A histidine, the hallmark residue of its enzyme family, marks this binding site on the phosphohistidine phosphatase SixA. The binder is a helical minibinder of 93 residues. All structures and binding effects described here are computed predictions, not measurements.

Target sequence: MKVYLVQHAKPKPEEEDPQKPLSEQGRADAQKVAEFAKNIKVNKIQHSGKLRAQQTAEILGKLLGVEVVKADSLEPMADTQIWANRLEEQSEDVMLVGHLPHLAKLASQLLTQNQEKPVISFKQGGIVCLEKTERGWQVAWMVTPDLL

Starting binder: SDEEIIEKAEDKLIKLIEDDRDKKVAEVIAEVMEEYEDDEDKLRAVAKAFLSIVFLMDPDDVEEIMRYIRKKIKNKKIRKILLAAYKELDGQA

Backbone model:
Amino acid sequence: MKVYLVQHAKPKPEEEDPQKPLSEQGRADAQKVAEFAKNIKVNKIQHSGKLRAQQTAEILGKLLGVEVVKADSLEPMADTQIWANRLEEQSEDVMLVGHLPHLAKLASQLLTQNQEKPVISFKQGGIVCLEKTERGWQVAWMVTPDLL
Amino acid sequence: SDEEIIEKAEDKLIKLIEDDRDKKVAEVIAEVMEEYEDDEDKLRAVAKAFLSIVFLMDPDDVEEIMRYIRKKIKNKKIRKILLAAYKELDGQA
Repeated sequence: MKVYLVQHAKPKPEEEDPQKPLSEQGRADAQKVAEFAKNIKVNKIQHSGKLRAQQTAEILGKLLGVEVVKADSLEPMADTQIWANRLEEQSEDVMLVGHLPHLAKLASQLLTQNQEKPVISFKQGGIVCLEKTERGWQVAWMVTPDLL
Repeated sequence: SDEEIIEKAEDKLIKLIEDDRDKKVAEVIAEVMEEYEDDEDKLRAVAKAFLSIVFLMDPDDVEEIMRYIRKKIKNKKIRKILLAAYKELDGQA
């Protein structure tokens, strides 16, 4: 079972647009990452509902050919244990588009059972692939826009 | 009590972070720190505690909050202490 954790791509600053949509650089980054990731198999892409996360998910969904839906508990300060429990209770591959610190704490909770232990340096527009194995959760791979 | 004031301020910061209110985050930090202006050890501790929450956020949010602190917060003592705490936390990363 694989989990794809996506930090939304670079948004416009609040001062420029209070809705914080993706910047031009953020859209370009998300497009590059989506092209890299286009053969990933998931049934849907779930996002926080924040415009920057939704737009990142929409770019990915277009390239992967899957639907994009809002899900609860993906906002920046969401309770980490909610998604940790959901991911432990199922075996289908999942793609989540969210925010810091929540994604970093979720990864730490899965990998180390301590959400406060920093183990992954997320990048905006990047993907972290975690895999659940018989040995527990492991990092399978990571990609960031600046590597592409 | 001091602990109650700090805890209520942290709860307010978390809500402002959820609502994408970076400018208001900076303003709340400064307002709370003004209550400790006569106690520099407490000011430094409070600044570090609040900026430790801020440093968990996305880099664009951190940058906007720090830009706002540099340009808009007029209390020079508070601004200096916040910038020193930022440098300390950044240098530890």

Mutated positions always belong to the binder. Each round is compared with the baseline, the best design so far.

## Round 1: positions 56 and 58

The mutations are L to Y at position 56 and D to S at position 58. L56 packs against target P101, while D58, in a loop, hydrogen-bonds to target Q7, H8 and the L100 backbone. The pair is predicted to be severely damaging, leaving no reliable binding mode. Serine may be too short to replace the aspartate, though the tyrosine could also contribute.

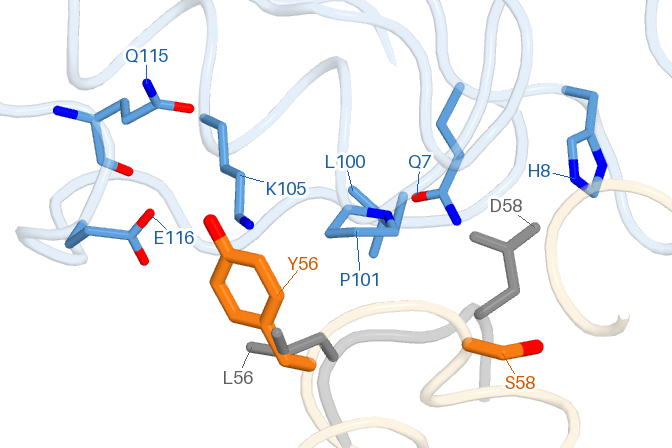
Binder L56Y and D58S, overlaid on the baseline pose near target Q7, H8, L100 and P101, with old side chains gray, new ones orange and target residues blue. Each close-up shows one of several predicted models, with close polar atoms joined by dashes; a bond that most other predictions lack is treated as absent in the text.

## Round 2: positions 18 and 60

This round changes E to R at position 18 and D to Y at position 60. E18 lies against target E75, P76 and M77 and hydrogen-bonds to K50 and the M77 backbone; D60 pairs with target K10. The variant underperforms in silico. R18 keeps only its backbone bond to K50, Y60 trades the salt bridge for packing, and binder I14 and I17 leave M77. Either loss could matter.

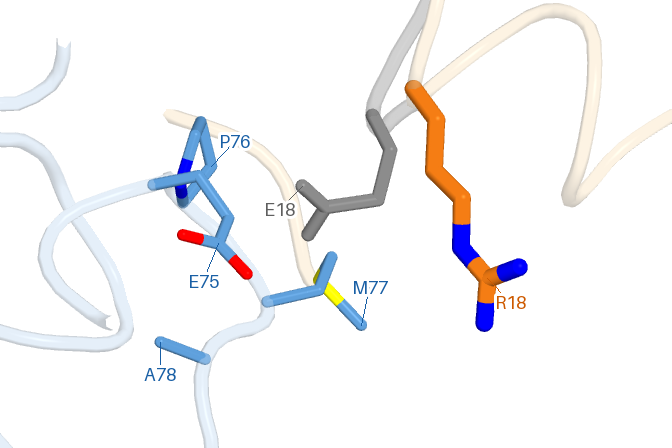
Binder E18R beside target E75, P76 and M77.

## Round 3: positions 20 and 59

D to Y at position 20 comes with P to E at position 59. Loop residue D20 forms salt bridges with target K50 and R52, and P59 rests on target Q124. The variant scores far below the baseline and finds no dependable placement. Removing an acid from this basic patch is a plausible cause, as is losing the proline that starts helix 4.

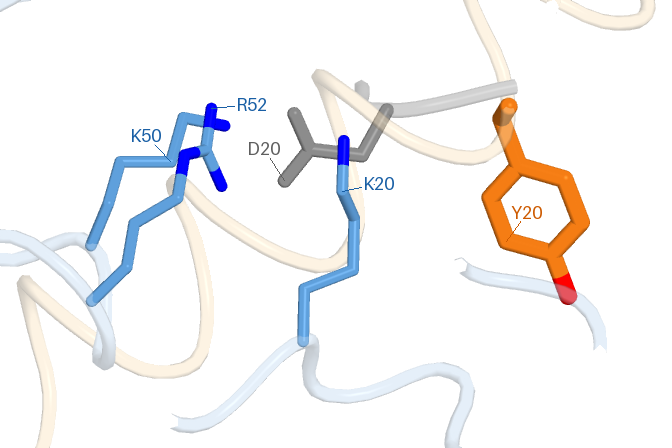
Binder D20Y, overlaid on the baseline pose near target K20, K50 and R52.

## Round 4: positions 22 and 57

Next come D to E at position 22 and M to L at position 57. D22 pairs with target K20 and bonds through its backbone to target E14; M57 grazes target L100. The modelled interaction gets stronger, and both mutations are kept. E22 retains the same partners, L57 remains peripheral, and binder D58 gains target Q124 while losing bonds to H8 and L100. These shifts do not clearly explain the gain.

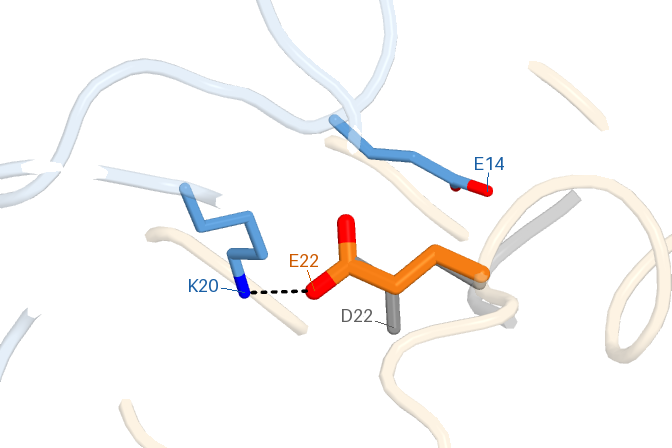
Binder D22E with target E14 and K20.

## Round 5: position 20

The only mutation is D to E at position 20, which bridges target K50 and R52. The result is far inferior by the score, with no credible complex. Since the charge is unchanged, the site probably depends on aspartate's shorter reach or its effect on the loop's shape.

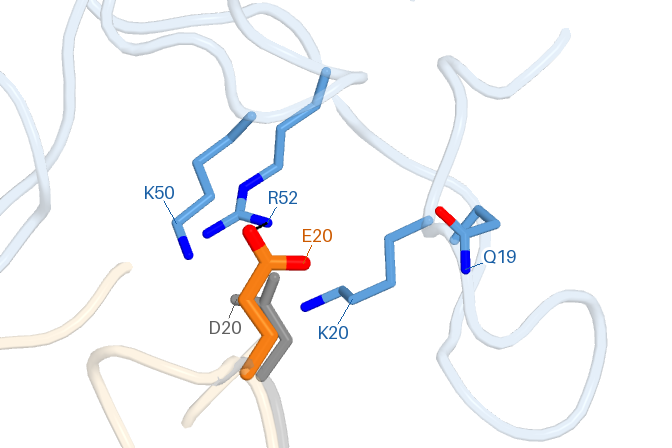
Binder D20E near target K20, K50 and R52.

## Round 6: position 18

E to N at position 18 replaces an acid that touches target M77 and sits close to the acidic target E75. This is predicted to be advantageous and joins the baseline. N18 preserves the packing and the hydrogen bonds to K50 and the M77 backbone, likely with less charge repulsion. Binder I17 also reaches target P76, and D58 regains H8.

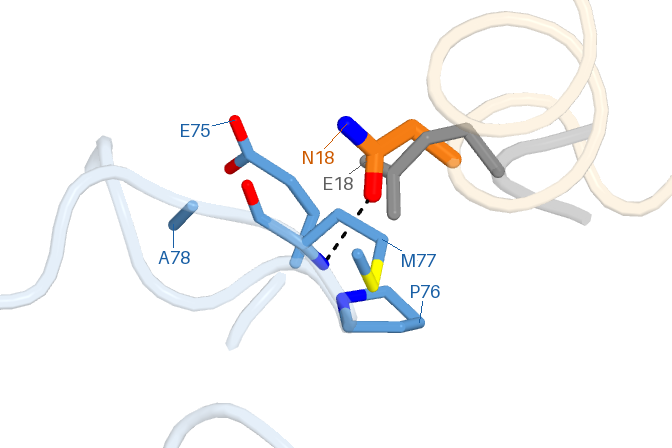
Binder E18N beside target E75, P76 and M77.

## Round 7: positions 57 and 60

The mutations are L to F at position 57 and D to K at position 60. L57 brushes target M77, L100 and P101, while D60 engages target K10, P11 and Q124. The modelled interaction gets much weaker, and no trustworthy pose emerges. A lysine facing K10 would be repelled, although crowding by phenylalanine cannot be excluded.

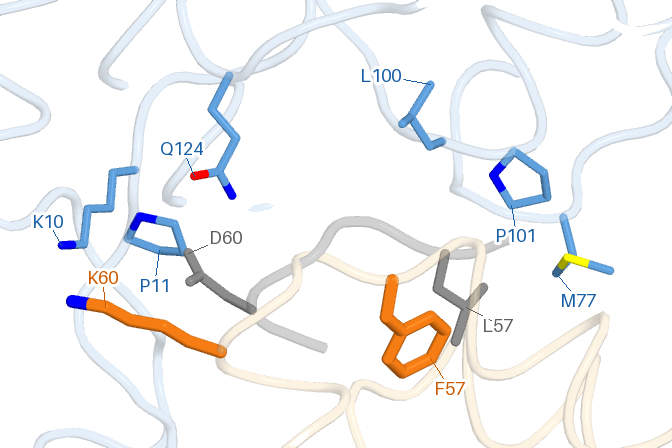
Binder L57F and D60K near target K10, P11, M77 and L100.

## Round 8: position 18

N to Y at position 18 alters the residue fitted against target E75 and M77. The design scores far below the baseline and lacks a convincing bound arrangement. The ring is probably too bulky for a spot that suits a compact polar group.

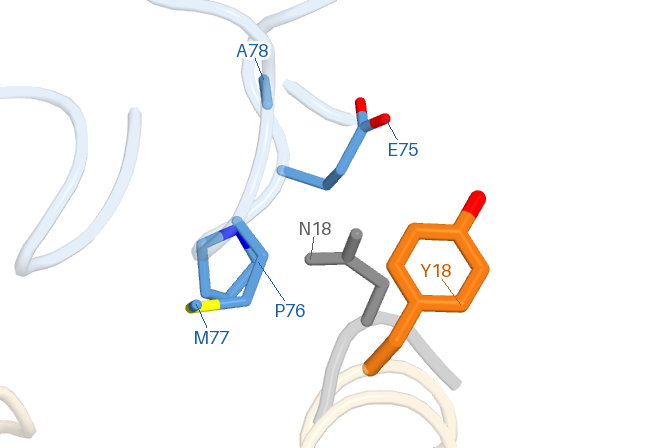
Binder N18Y near target E75, P76 and M77.

## Round 9: position 56

L to F at position 56 enlarges the side chain resting on target P101. It is predicted to be tolerated, with essentially no change, and is not kept. F56 only skims target L100 and P101, suggesting that extra bulk finds little to grip.

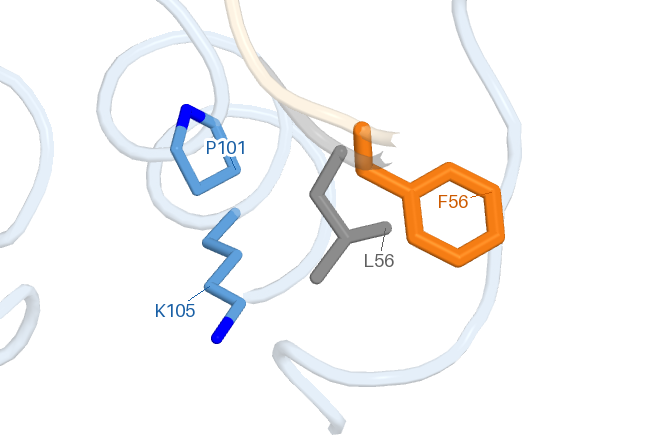
Binder L56F near target P101 and K105.

## Round 10: position 22

E to V at position 22 removes an acid that lies near target E14 and pairs with target K20. The variant underperforms badly in silico, with no reliable docking. This baseline may depend on that salt bridge.

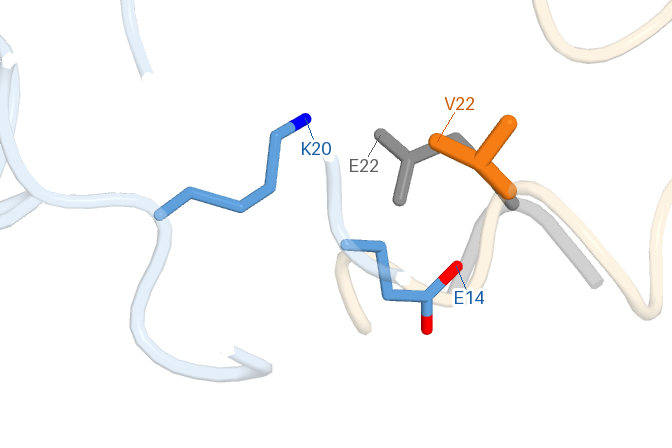
Binder E22V, overlaid on the baseline pose near target E14 and K20.

## Round 11: positions 23 and 58

K to P at position 23 accompanies D to Q at position 58. K23 has only a glancing contact with target E14, whereas D58 bonds to target Q7, H8 and the L100 backbone. The pair is inferior by the score. Q58 holds Q7 but exchanges H8 and L100 for Q124. The longer, neutral amide may fit poorly, and proline may disturb helix 2.

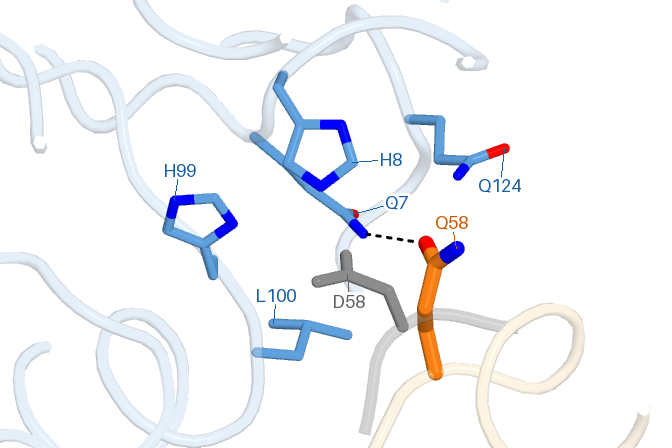
Binder D58Q with target Q7, H8, L100 and Q124.

## Round 12: positions 19 and 56

This round changes D to Y at position 19, at the edge of target K50, and L to V at position 56, against target P101. The variant scores level with the baseline, which stays. Y19 remains marginal and V56 still meets P101, so neither position appears demanding.

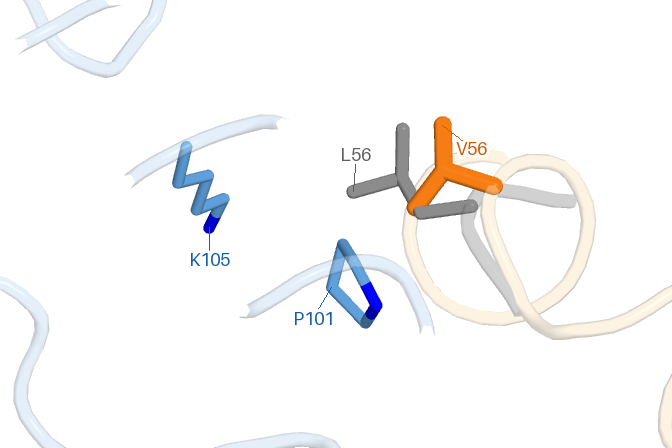
Binder L56V near target P101 and K105.

## Round 13: position 64

E to D at position 64 shortens a helix 4 residue that packs on target E14 and bonds to its backbone. The variant outperforms the baseline in silico and replaces it. D64 keeps those contacts and adds a salt bridge to target K20. Binder D60 switches from target K10 to K20 and R52, and D58 reaches target H99. Better pairing with the basic patch likely explains the gain.

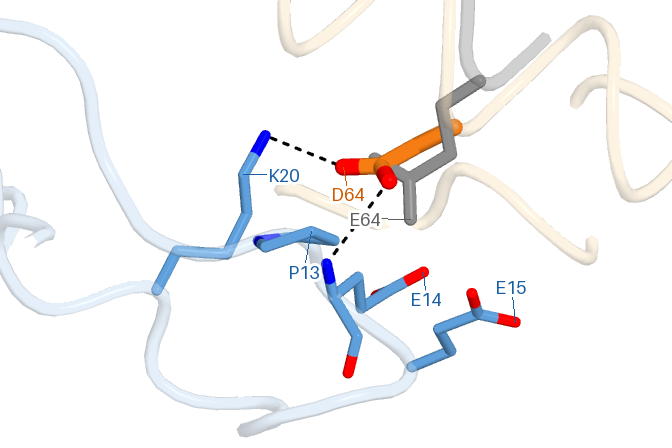
Binder E64D with target E14, E15 and K20.

## Round 14: positions 64 and 68

The mutations are D to Y at position 64 and Y to R at position 68. Both original residues hydrogen-bond to target E14, and D64 also pairs with target K20. The modelled interaction gets weaker. Y64 packs on target E14 and E15 without those polar links, while R68 makes no lasting contact. Binder D60 loses K20 too, suggesting that the polar network has loosened.

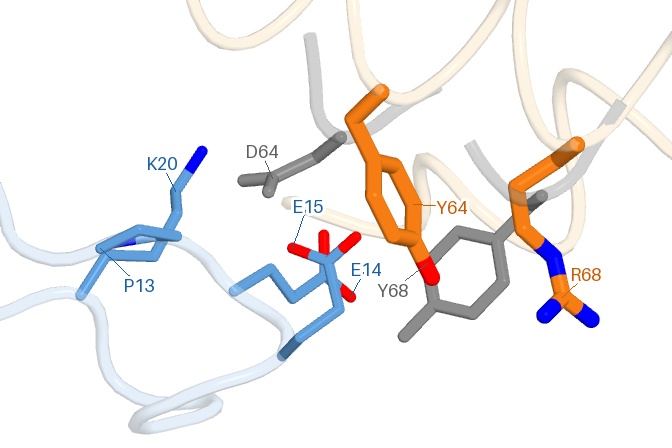
Binder D64Y and Y68R near target E14, E15 and K20.

## Round 15: positions 22 and 55

E to V at position 22 returns, alongside F to V at position 55. E22 now sits near target E14 without bridging K20, and F55 has no stable target contact. The pair is superior by the score and is carried forward. V22 packs against E14, while V55 stays off the interface. Unlike in round 10, binder D60 and D64 now pair with K20, perhaps making the acid at 22 expendable. An indirect contribution from V55 remains possible.

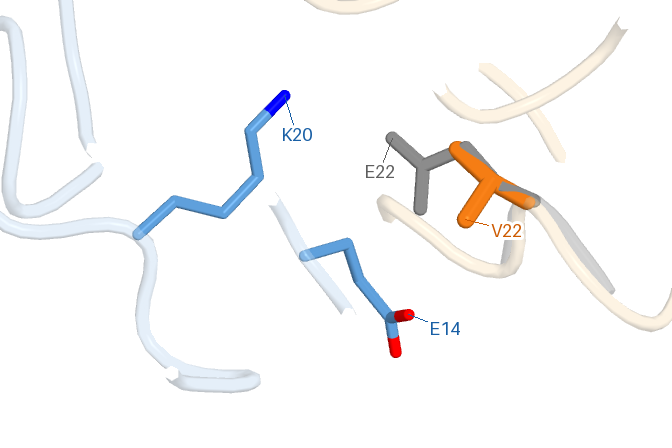
Binder E22V with target E14 and K20.

## Round 16: positions 56 and 58

L to V at position 56 is combined with D to Q at position 58. L56 lightly touches target L100 and P101; D58 nestles among target Q7, H8, H99 and L100. The predicted effect is severely damaging, with no dependable complex. Because V56 was tolerated in round 12, the glutamine is the likelier cause.

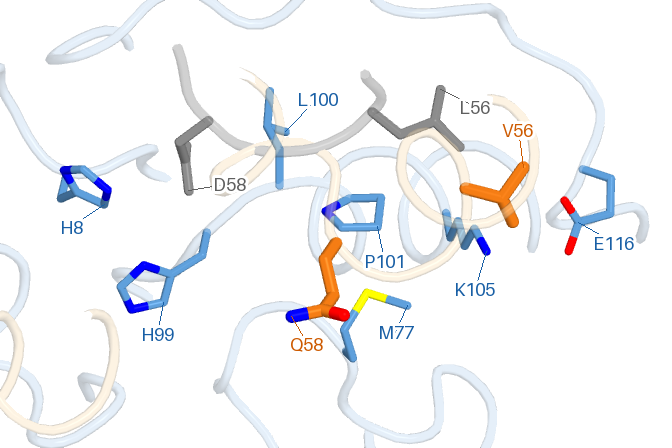
Binder L56V and D58Q, overlaid on the baseline pose near target H8, H99, L100 and P101.

## Round 17: positions 14 and 20

The mutations are I to V at position 14, which packs on target M77, and D to I at position 20, which pairs with target K50 and R52. The design scores far below the baseline and has no convincing placement. Isoleucine cannot form those salt bridges, a probable cause, though the smaller valine may contribute.

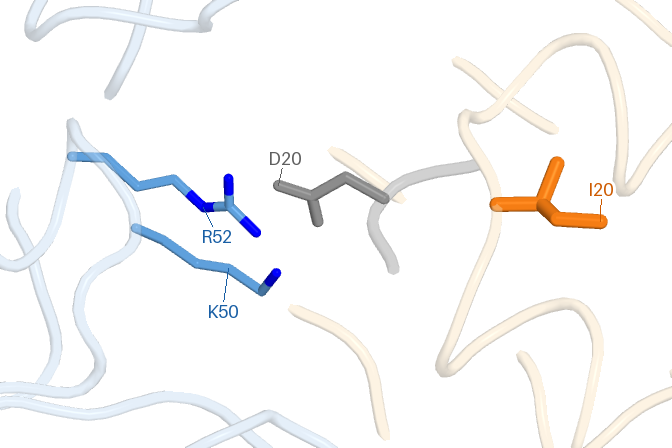
Binder D20I, overlaid on the baseline pose near target K50 and R52.

## What the target wants

The best design comes from round 15 and scores far above the start, with a confidently predicted interface. It carries N18, V22, V55, L57 and D64.

Final binder: SDEEIIEKAEDKLIKLINDDRVKKVAEVIAEVMEEYEDDEDKLRAVAKAFLSIVVLLDPDDVEDIMRYIRKKIKNKKIRKILLAAYKELDGQA

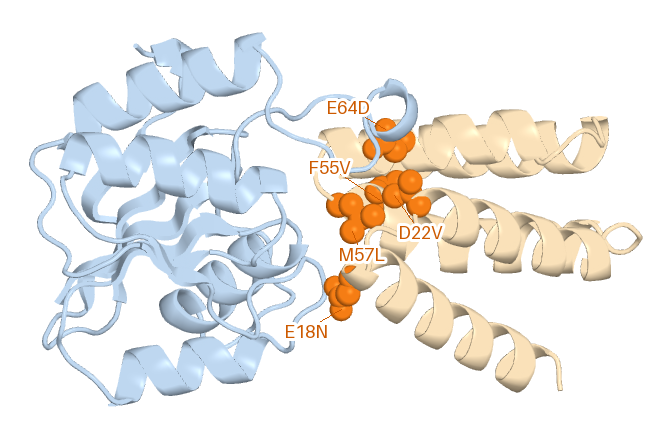
The final complex, with the target pale blue, the binder pale orange and side chains that differ from the start as orange spheres.

The predictions favor short acids facing the target's basic patch: binder D20 against K50 and R52, D60 and D61 against K20 and R52, and D64 against K20. Even glutamate is disfavored at position 20. They also favor keeping binder D58 beside target Q7, H8, H99 and L100, although it was never mutated alone.

Around target M77, the preferred design uses hydrophobic I14 and I17 with a compact, neutral N18. Binder V22 and Y68 meet target E14, while R67 and K71 pair with target E15. Position 56 accepts several hydrophobic side chains without gain.

The predictions argue against bulky residues at position 18, against replacing the acids at 20, 58, 60 and 64 with neutral or basic groups, and against removing the acid at 22 while it still pairs with target K20.